Antibody Fv variants against a DUF1801 domain-containing protein

The starting design is an antibody Fv that sits with both chains against a DUF1801 domain-containing protein from the Terrabacteria group.

Target: MFETPQQYIESLPEIAQAWMNEFIDYTAAKYPQVPLVMFRQRPMFKFSDKYTEGYVMFTAASTHFTVHSMEFDLVEAMKEKLPKASFGKGSIKVKFNDEAAKPALYEYVDAVMARHGYAEAK

Starting design: VH: QVQLVQSGAEVKKPGASVKVSCKASGYTSTFYFIHWVRQAPGQGLEWMGWIFVDTGGANYAQKVQGRVTMTADTSTSTAYMDLRSLRSDDTAVYYCARFRRFQGLDVWGQGTTVTVSS VL: DIVMTQTPLSLSVTPGQPASISCKSSQSLLDEMGFRLLYWYLQKPGQPPQLLIYEASNRASGVPDRFSGSGSGTDFTLKISRVEAEDVGIYYCMQDTELTSTFGQGTKVEIK

Every structure and outcome here is a computed view of the interface, and none is measured at the bench. Numbering is sequential along each chain, with binder residues marked heavy or light.

The heavy chain covers target F72, D73 and K89, with heavy F33, W50, F99 and R101 gathered around the lysine. Light D96 adds a salt bridge to the same residue. CDR-L1 lies across the target's strands: light E32 hydrogen bonds to target T59, H64 and T66, light M33 rests on target Y55, M57 and H68, and light F35 meets target F39, R40 and Y51. Each trial mutates the parent, meaning the best design so far, and is compared with it.

1. Heavy F52->L with heavy F99->Y is predicted to improve binding greatly. In CDR-H2, the smaller L52 keeps target F72 but lets go of D73, and heavy D54 no longer sits close to that like-charged aspartate. In CDR-H3, Y99 lies against target K89 as the phenylalanine does. Less crowding or repulsion near target D73 may help, but the contributions of the two mutations cannot be separated. Both carry forward.

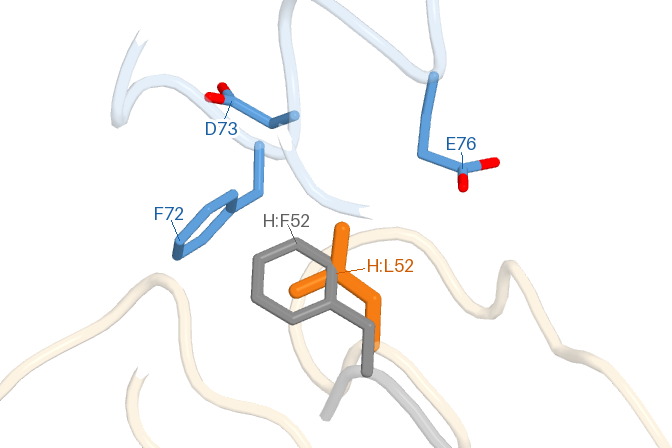
Heavy F52->L beside target F72, D73 and E76, with the old side chain in gray, the new one in orange and target residues in blue. Here and below, any dashes link polar atoms that lie close in one sampled model; a bond that most other predictions lack is treated as absent in the text.

2. With light D31->Y and light E32->W, predicted affinity is far lower. In the parent, light D31 only grazes target R42, while light E32 hydrogen bonds to target T59, H64 and T66. The variant cannot be placed reliably, so its contacts are unknown. A bulky indole probably fits poorly where a carboxylate accepts hydrogen bonds, though the tyrosine may share the blame. The parent stays.

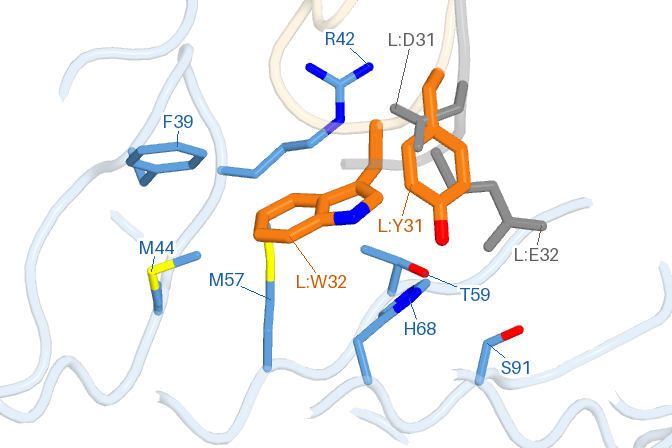
Light D31->Y and E32->W, laid onto the parent's pose, near target R42, M57, T59 and H68.

3. Heavy F102->W is predicted to impair binding. The larger CDR-H3 ring keeps the contact with target Y51 and reaches T52 too, but neighbouring heavy R101 loses its packing against target G90. The extra bulk may unsettle the loop, and the phenylalanine is retained.

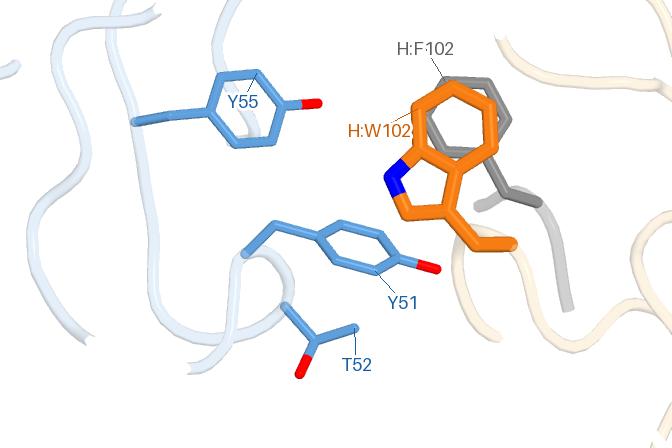
Heavy F102->W with target Y51, T52 and Y55.

4. Predicted affinity decreases with heavy F31->N and light M33->E. Heavy N31 replaces simple packing against target D73 with hydrogen bonds along target E71, F72 and D73. Light E33 leaves the methionine's site on target Y55, M57 and H68 and bonds to H64 and T66 instead. The pose shifts, and heavy W50 comes away from target K89. The new polar contacts apparently fail to repay the lost packing, and the pair is dropped.

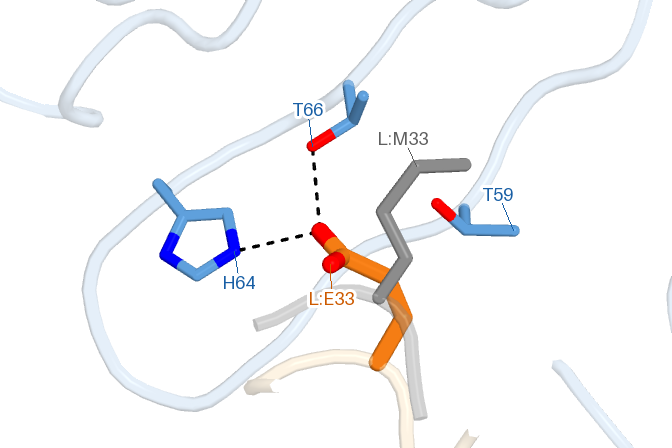
Light M33->E with target T59, H64 and T66, the parent laid onto the new pose.

5. Heavy F31->N alone is predicted to be advantageous. Where the phenylalanine leans on target D73, the asparagine hydrogen bonds to the backbone of target M70 and D73 and packs against F72. A small amide seems well suited to these accessible main-chain groups, even though heavy D54 is again near target D73. The comparison also points to light M33->E as the harmful part of trial 4. Heavy N31 joins the parent.

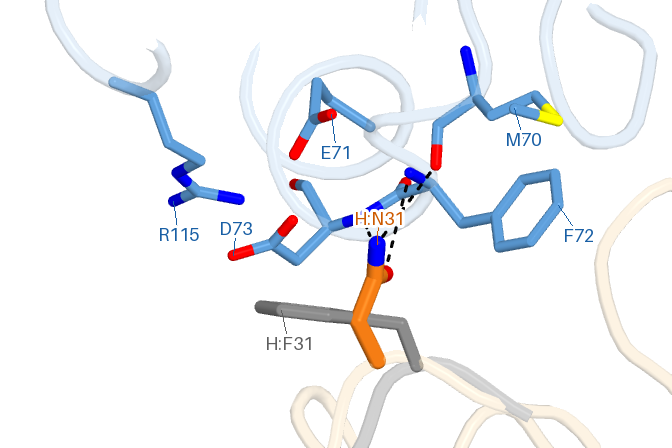
Heavy F31->N with target M70, E71, F72 and D73.

6. Heavy L52->G together with heavy T55->N lowers predicted affinity. Glycine gives up the leucine's contacts with target F72 and E76. Heavy N55 keeps the threonine's packing on target D73 and E76 and adds a hydrogen bond to the F72 backbone, but heavy N31 loses its bond to the target D73 backbone. Removing a side chain may loosen CDR-H2, although either mutation could be responsible. Neither is kept.

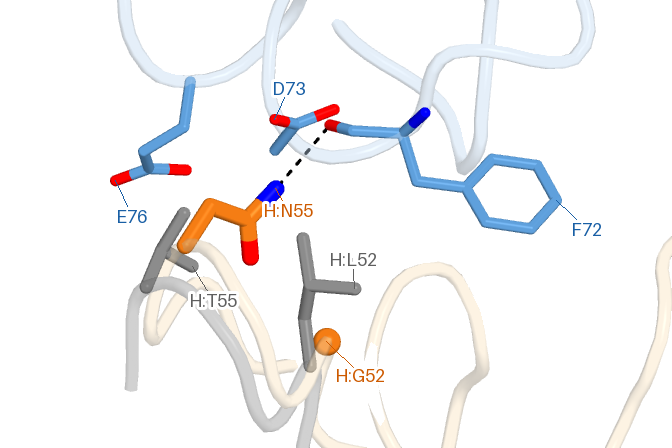
Heavy L52->G and T55->N with target F72, D73 and E76.

7. Predicted affinity increases with heavy Y99->E. The tyrosine only packs against target K89, whereas the glutamate forms a salt bridge with it. Heavy F33 and W50 already offer aromatic surfaces to this lysine, so a polar partner for its ammonium group plausibly adds more than another ring does. Heavy E99 carries forward.

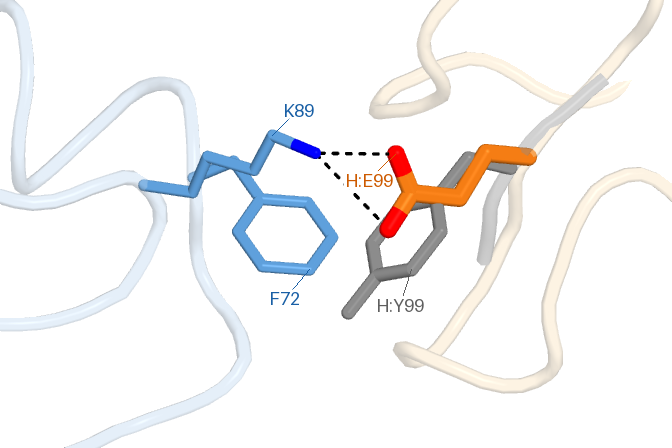
Heavy Y99->E with target F72 and K89.

8. Heavy R101->S with light L99->V is predicted to be tolerated, with no clear gain. The serine still touches target M70 but lacks the arginine's hydrogen bond to the target T52 backbone. Light 99 only skims target F87 in either form. Elsewhere, light E98 gains a main-chain hydrogen bond with target K89 and heavy F102 loses target M70, so gains and losses may cancel. The parent is unchanged.

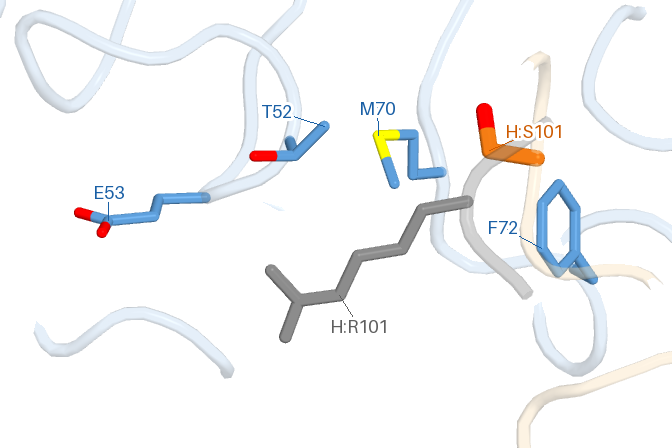
Heavy R101->S with target T52, E53, M70 and F72.

9. Light D96->K is predicted to be damaging. The aspartate in CDR-L3 forms a salt bridge with target K89, while the lysine hardly reaches it. Reversing the charge removes an attraction and puts one positive group near another, which likely accounts for the loss. Light D96 stays.

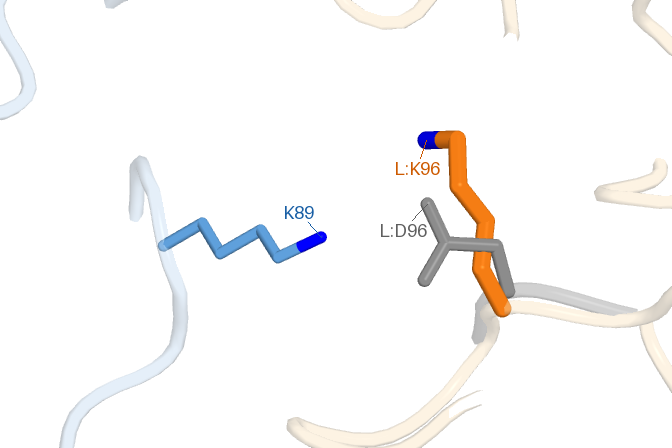
Light D96->K with target K89.

10. Light E32->K and light G34->D are predicted to impair binding severely. Light E32 hydrogen bonds to target T59, H64 and T66, holds R42 through its own backbone, and pairs with target K93. The new lysine loses all of this and faces K93 with a like charge. Light D34 gains packing and a backbone hydrogen bond with target R40, which the glycine merely brushes. The broken network is the likelier cause, though it is not tested alone. Both mutations are discarded.

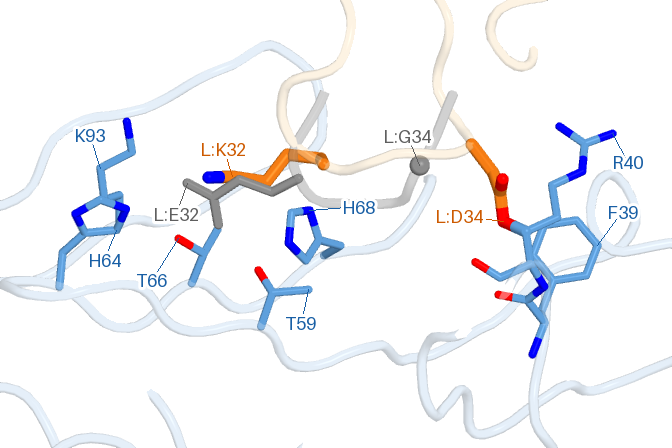
Light E32->K and G34->D with target R40, T59, H64, T66 and K93.

11. For heavy F102->P, predicted affinity is lower. In this parent the phenyl ring lies against target M70, F72 and K89. Proline touches target Y51 instead, and heavy R101 also loses target M70. Proline probably cannot cover the same surface, and its rigid backbone may reshape CDR-H3. The parent stands.

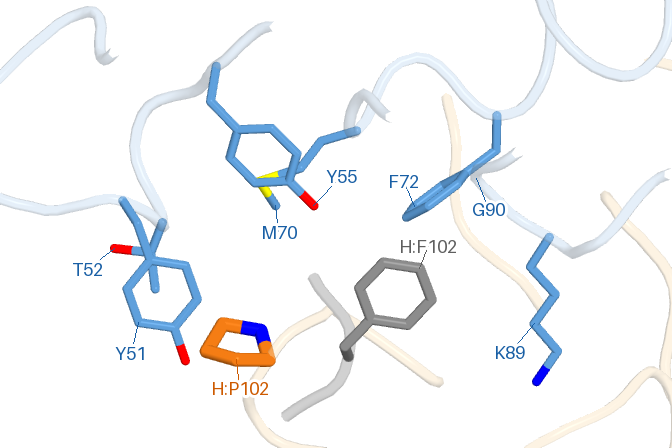
Heavy F102->P with target Y51, M70, F72 and K89.

12. Heavy E99->Q leaves predicted affinity about the same. A hydrogen bond to target K89 replaces the salt bridge. This suggests that the gain in trial 7 comes from giving the lysine a well-placed polar partner, with a full negative charge being optional. The parent keeps the glutamate.

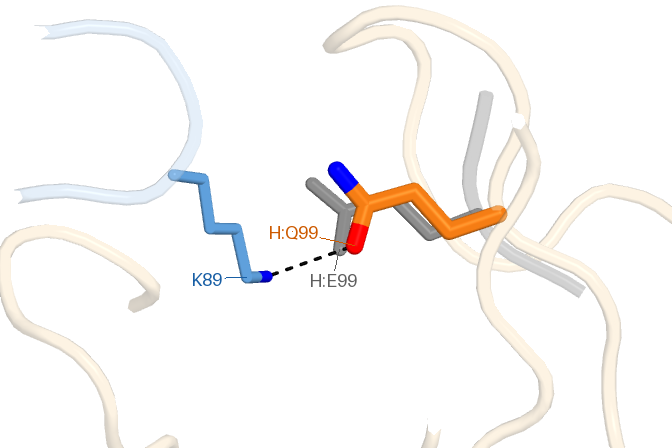
Heavy E99->Q with target K89.

13. Light Y54->L is predicted to be neutral for binding. This framework tyrosine makes only glancing contact with target Y51, and the leucine has no consistent contact. Heavy Q103 picks up a hydrogen bond to target Y51 without evident benefit. The position appears peripheral, and the mutation is not adopted.

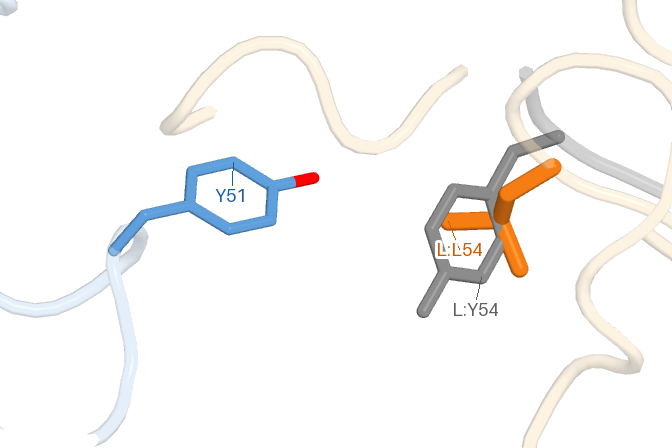
Light Y54->L with target Y51.

14. With light M33->L, predicted affinity decreases sharply. Leucine packs against the same target residues as methionine, Y55, M57 and H68, so the contacts do not explain the drop. One possibility is that a flexible, unbranched thioether fits this surface in a way that a branched side chain cannot. Methionine is retained.

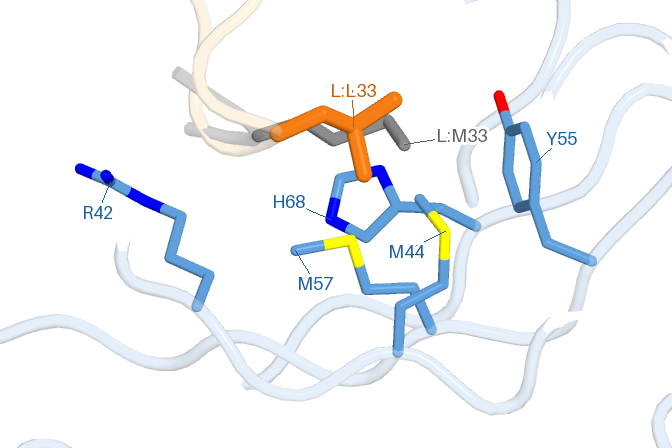
Light M33->L with target Y55, M57 and H68.

15. Heavy L52->N is predicted to be tolerated, coming out level with the parent. The leucine's packing against target F72 fades to a faint touch on F72 and D73. Hydrophobic contact here therefore seems dispensable, and the loss in trial 6 may owe more to glycine's flexibility or to the accompanying mutation. Leucine stays.

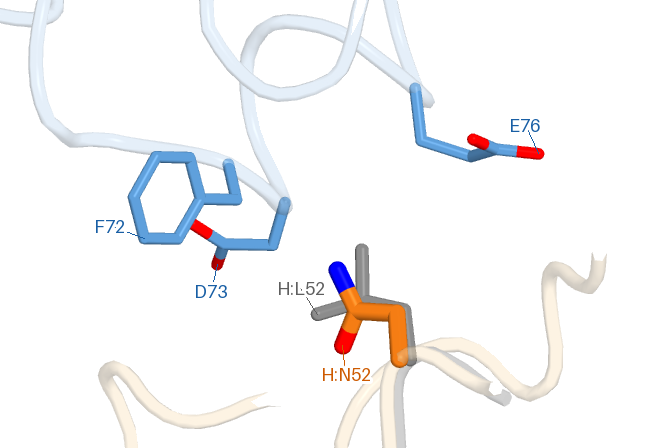
Heavy L52->N with target F72, D73 and E76.

16. Heavy F33->D is predicted to impair binding. The ring spans target F72 and K89, whereas the aspartate gives up F72 and forms a salt bridge with K89. Heavy R101 gains hydrogen bonds, but light D96 loses its salt bridge to target K89 and light E32 loses its own to K93. The added acid seems to compete for an already satisfied lysine while sacrificing aromatic packing. It is not kept.

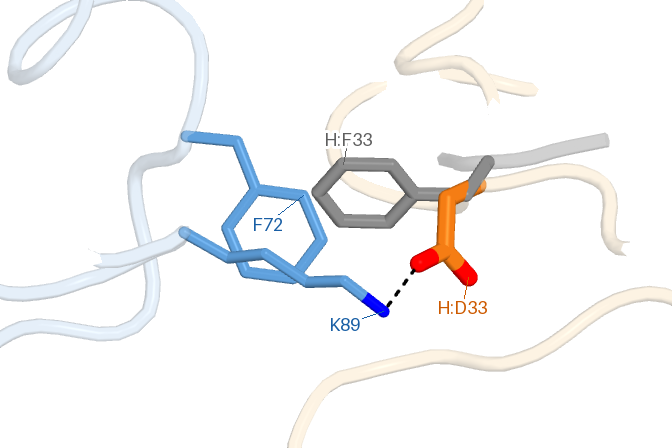
Heavy F33->D with target F72 and K89.

17. After light F35->E, predicted affinity is essentially unchanged. Glutamate preserves the packing against target F39, R40 and Y51, and adds a salt bridge to R40 and a hydrogen bond to Y51. The cost of stripping water from a carboxylate may offset these gains, particularly as light E55 already pairs with target R40. The parent remains as it is.

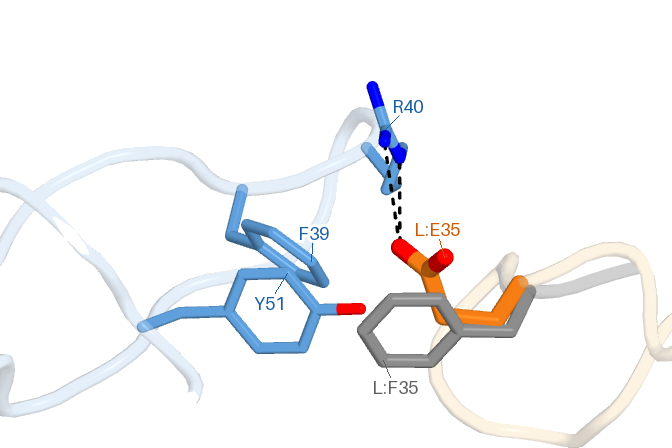
Light F35->E with target F39, R40 and Y51.

The best design overall comes from trial 7 and differs from the start by heavy F31->N, F52->L and F99->E. Its predicted affinity is far higher than that of the starting design, and its interface is modelled with confidence.

Final design: VH: QVQLVQSGAEVKKPGASVKVSCKASGYTSTNYFIHWVRQAPGQGLEWMGWILVDTGGANYAQKVQGRVTMTADTSTSTAYMDLRSLRSDDTAVYYCARERRFQGLDVWGQGTTVTVSS VL: DIVMTQTPLSLSVTPGQPASISCKSSQSLLDEMGFRLLYWYLQKPGQPPQLLIYEASNRASGVPDRFSGSGSGTDFTLKISRVEAEDVGIYYCMQDTELTSTFGQGTKVEIK

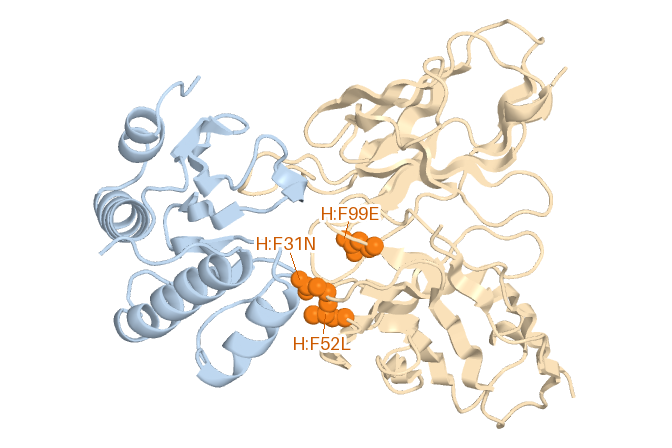
The whole final complex, with the target in pale blue, the binder in pale orange and the side chains that differ from the start as orange spheres.

The predictions favor a binder that surrounds target K89 with both aromatic and polar groups. Heavy F33, W50 and F102 supply the rings, light D96 supplies an acid, and heavy 99 does equally well as glutamate or glutamine. Beside this site, target F72 is covered by heavy F33 and F102, and the backbone from target M70 to D73 suits a small amide at heavy 31.

On the target's strands, the predictions favor glutamate at light 32, facing target T59, H64, T66 and K93, although the evidence comes from paired mutations. They also favor methionine at light 33, against target Y55, M57 and H68. There is more freedom elsewhere: heavy 52 accepts leucine or asparagine, light 35 accepts phenylalanine or glutamate, and heavy 101, light 54 and light 99 tolerate the smaller residues tried.

The changes to avoid are positive charge facing target K89 or K93, a bulky ring at light 32, leucine or an acid at light 33, an acid in place of heavy F33, and tryptophan or proline at heavy 102. Extra hydrogen bonds and salt bridges do not by themselves raise predicted affinity, especially when they displace packing or an existing partner.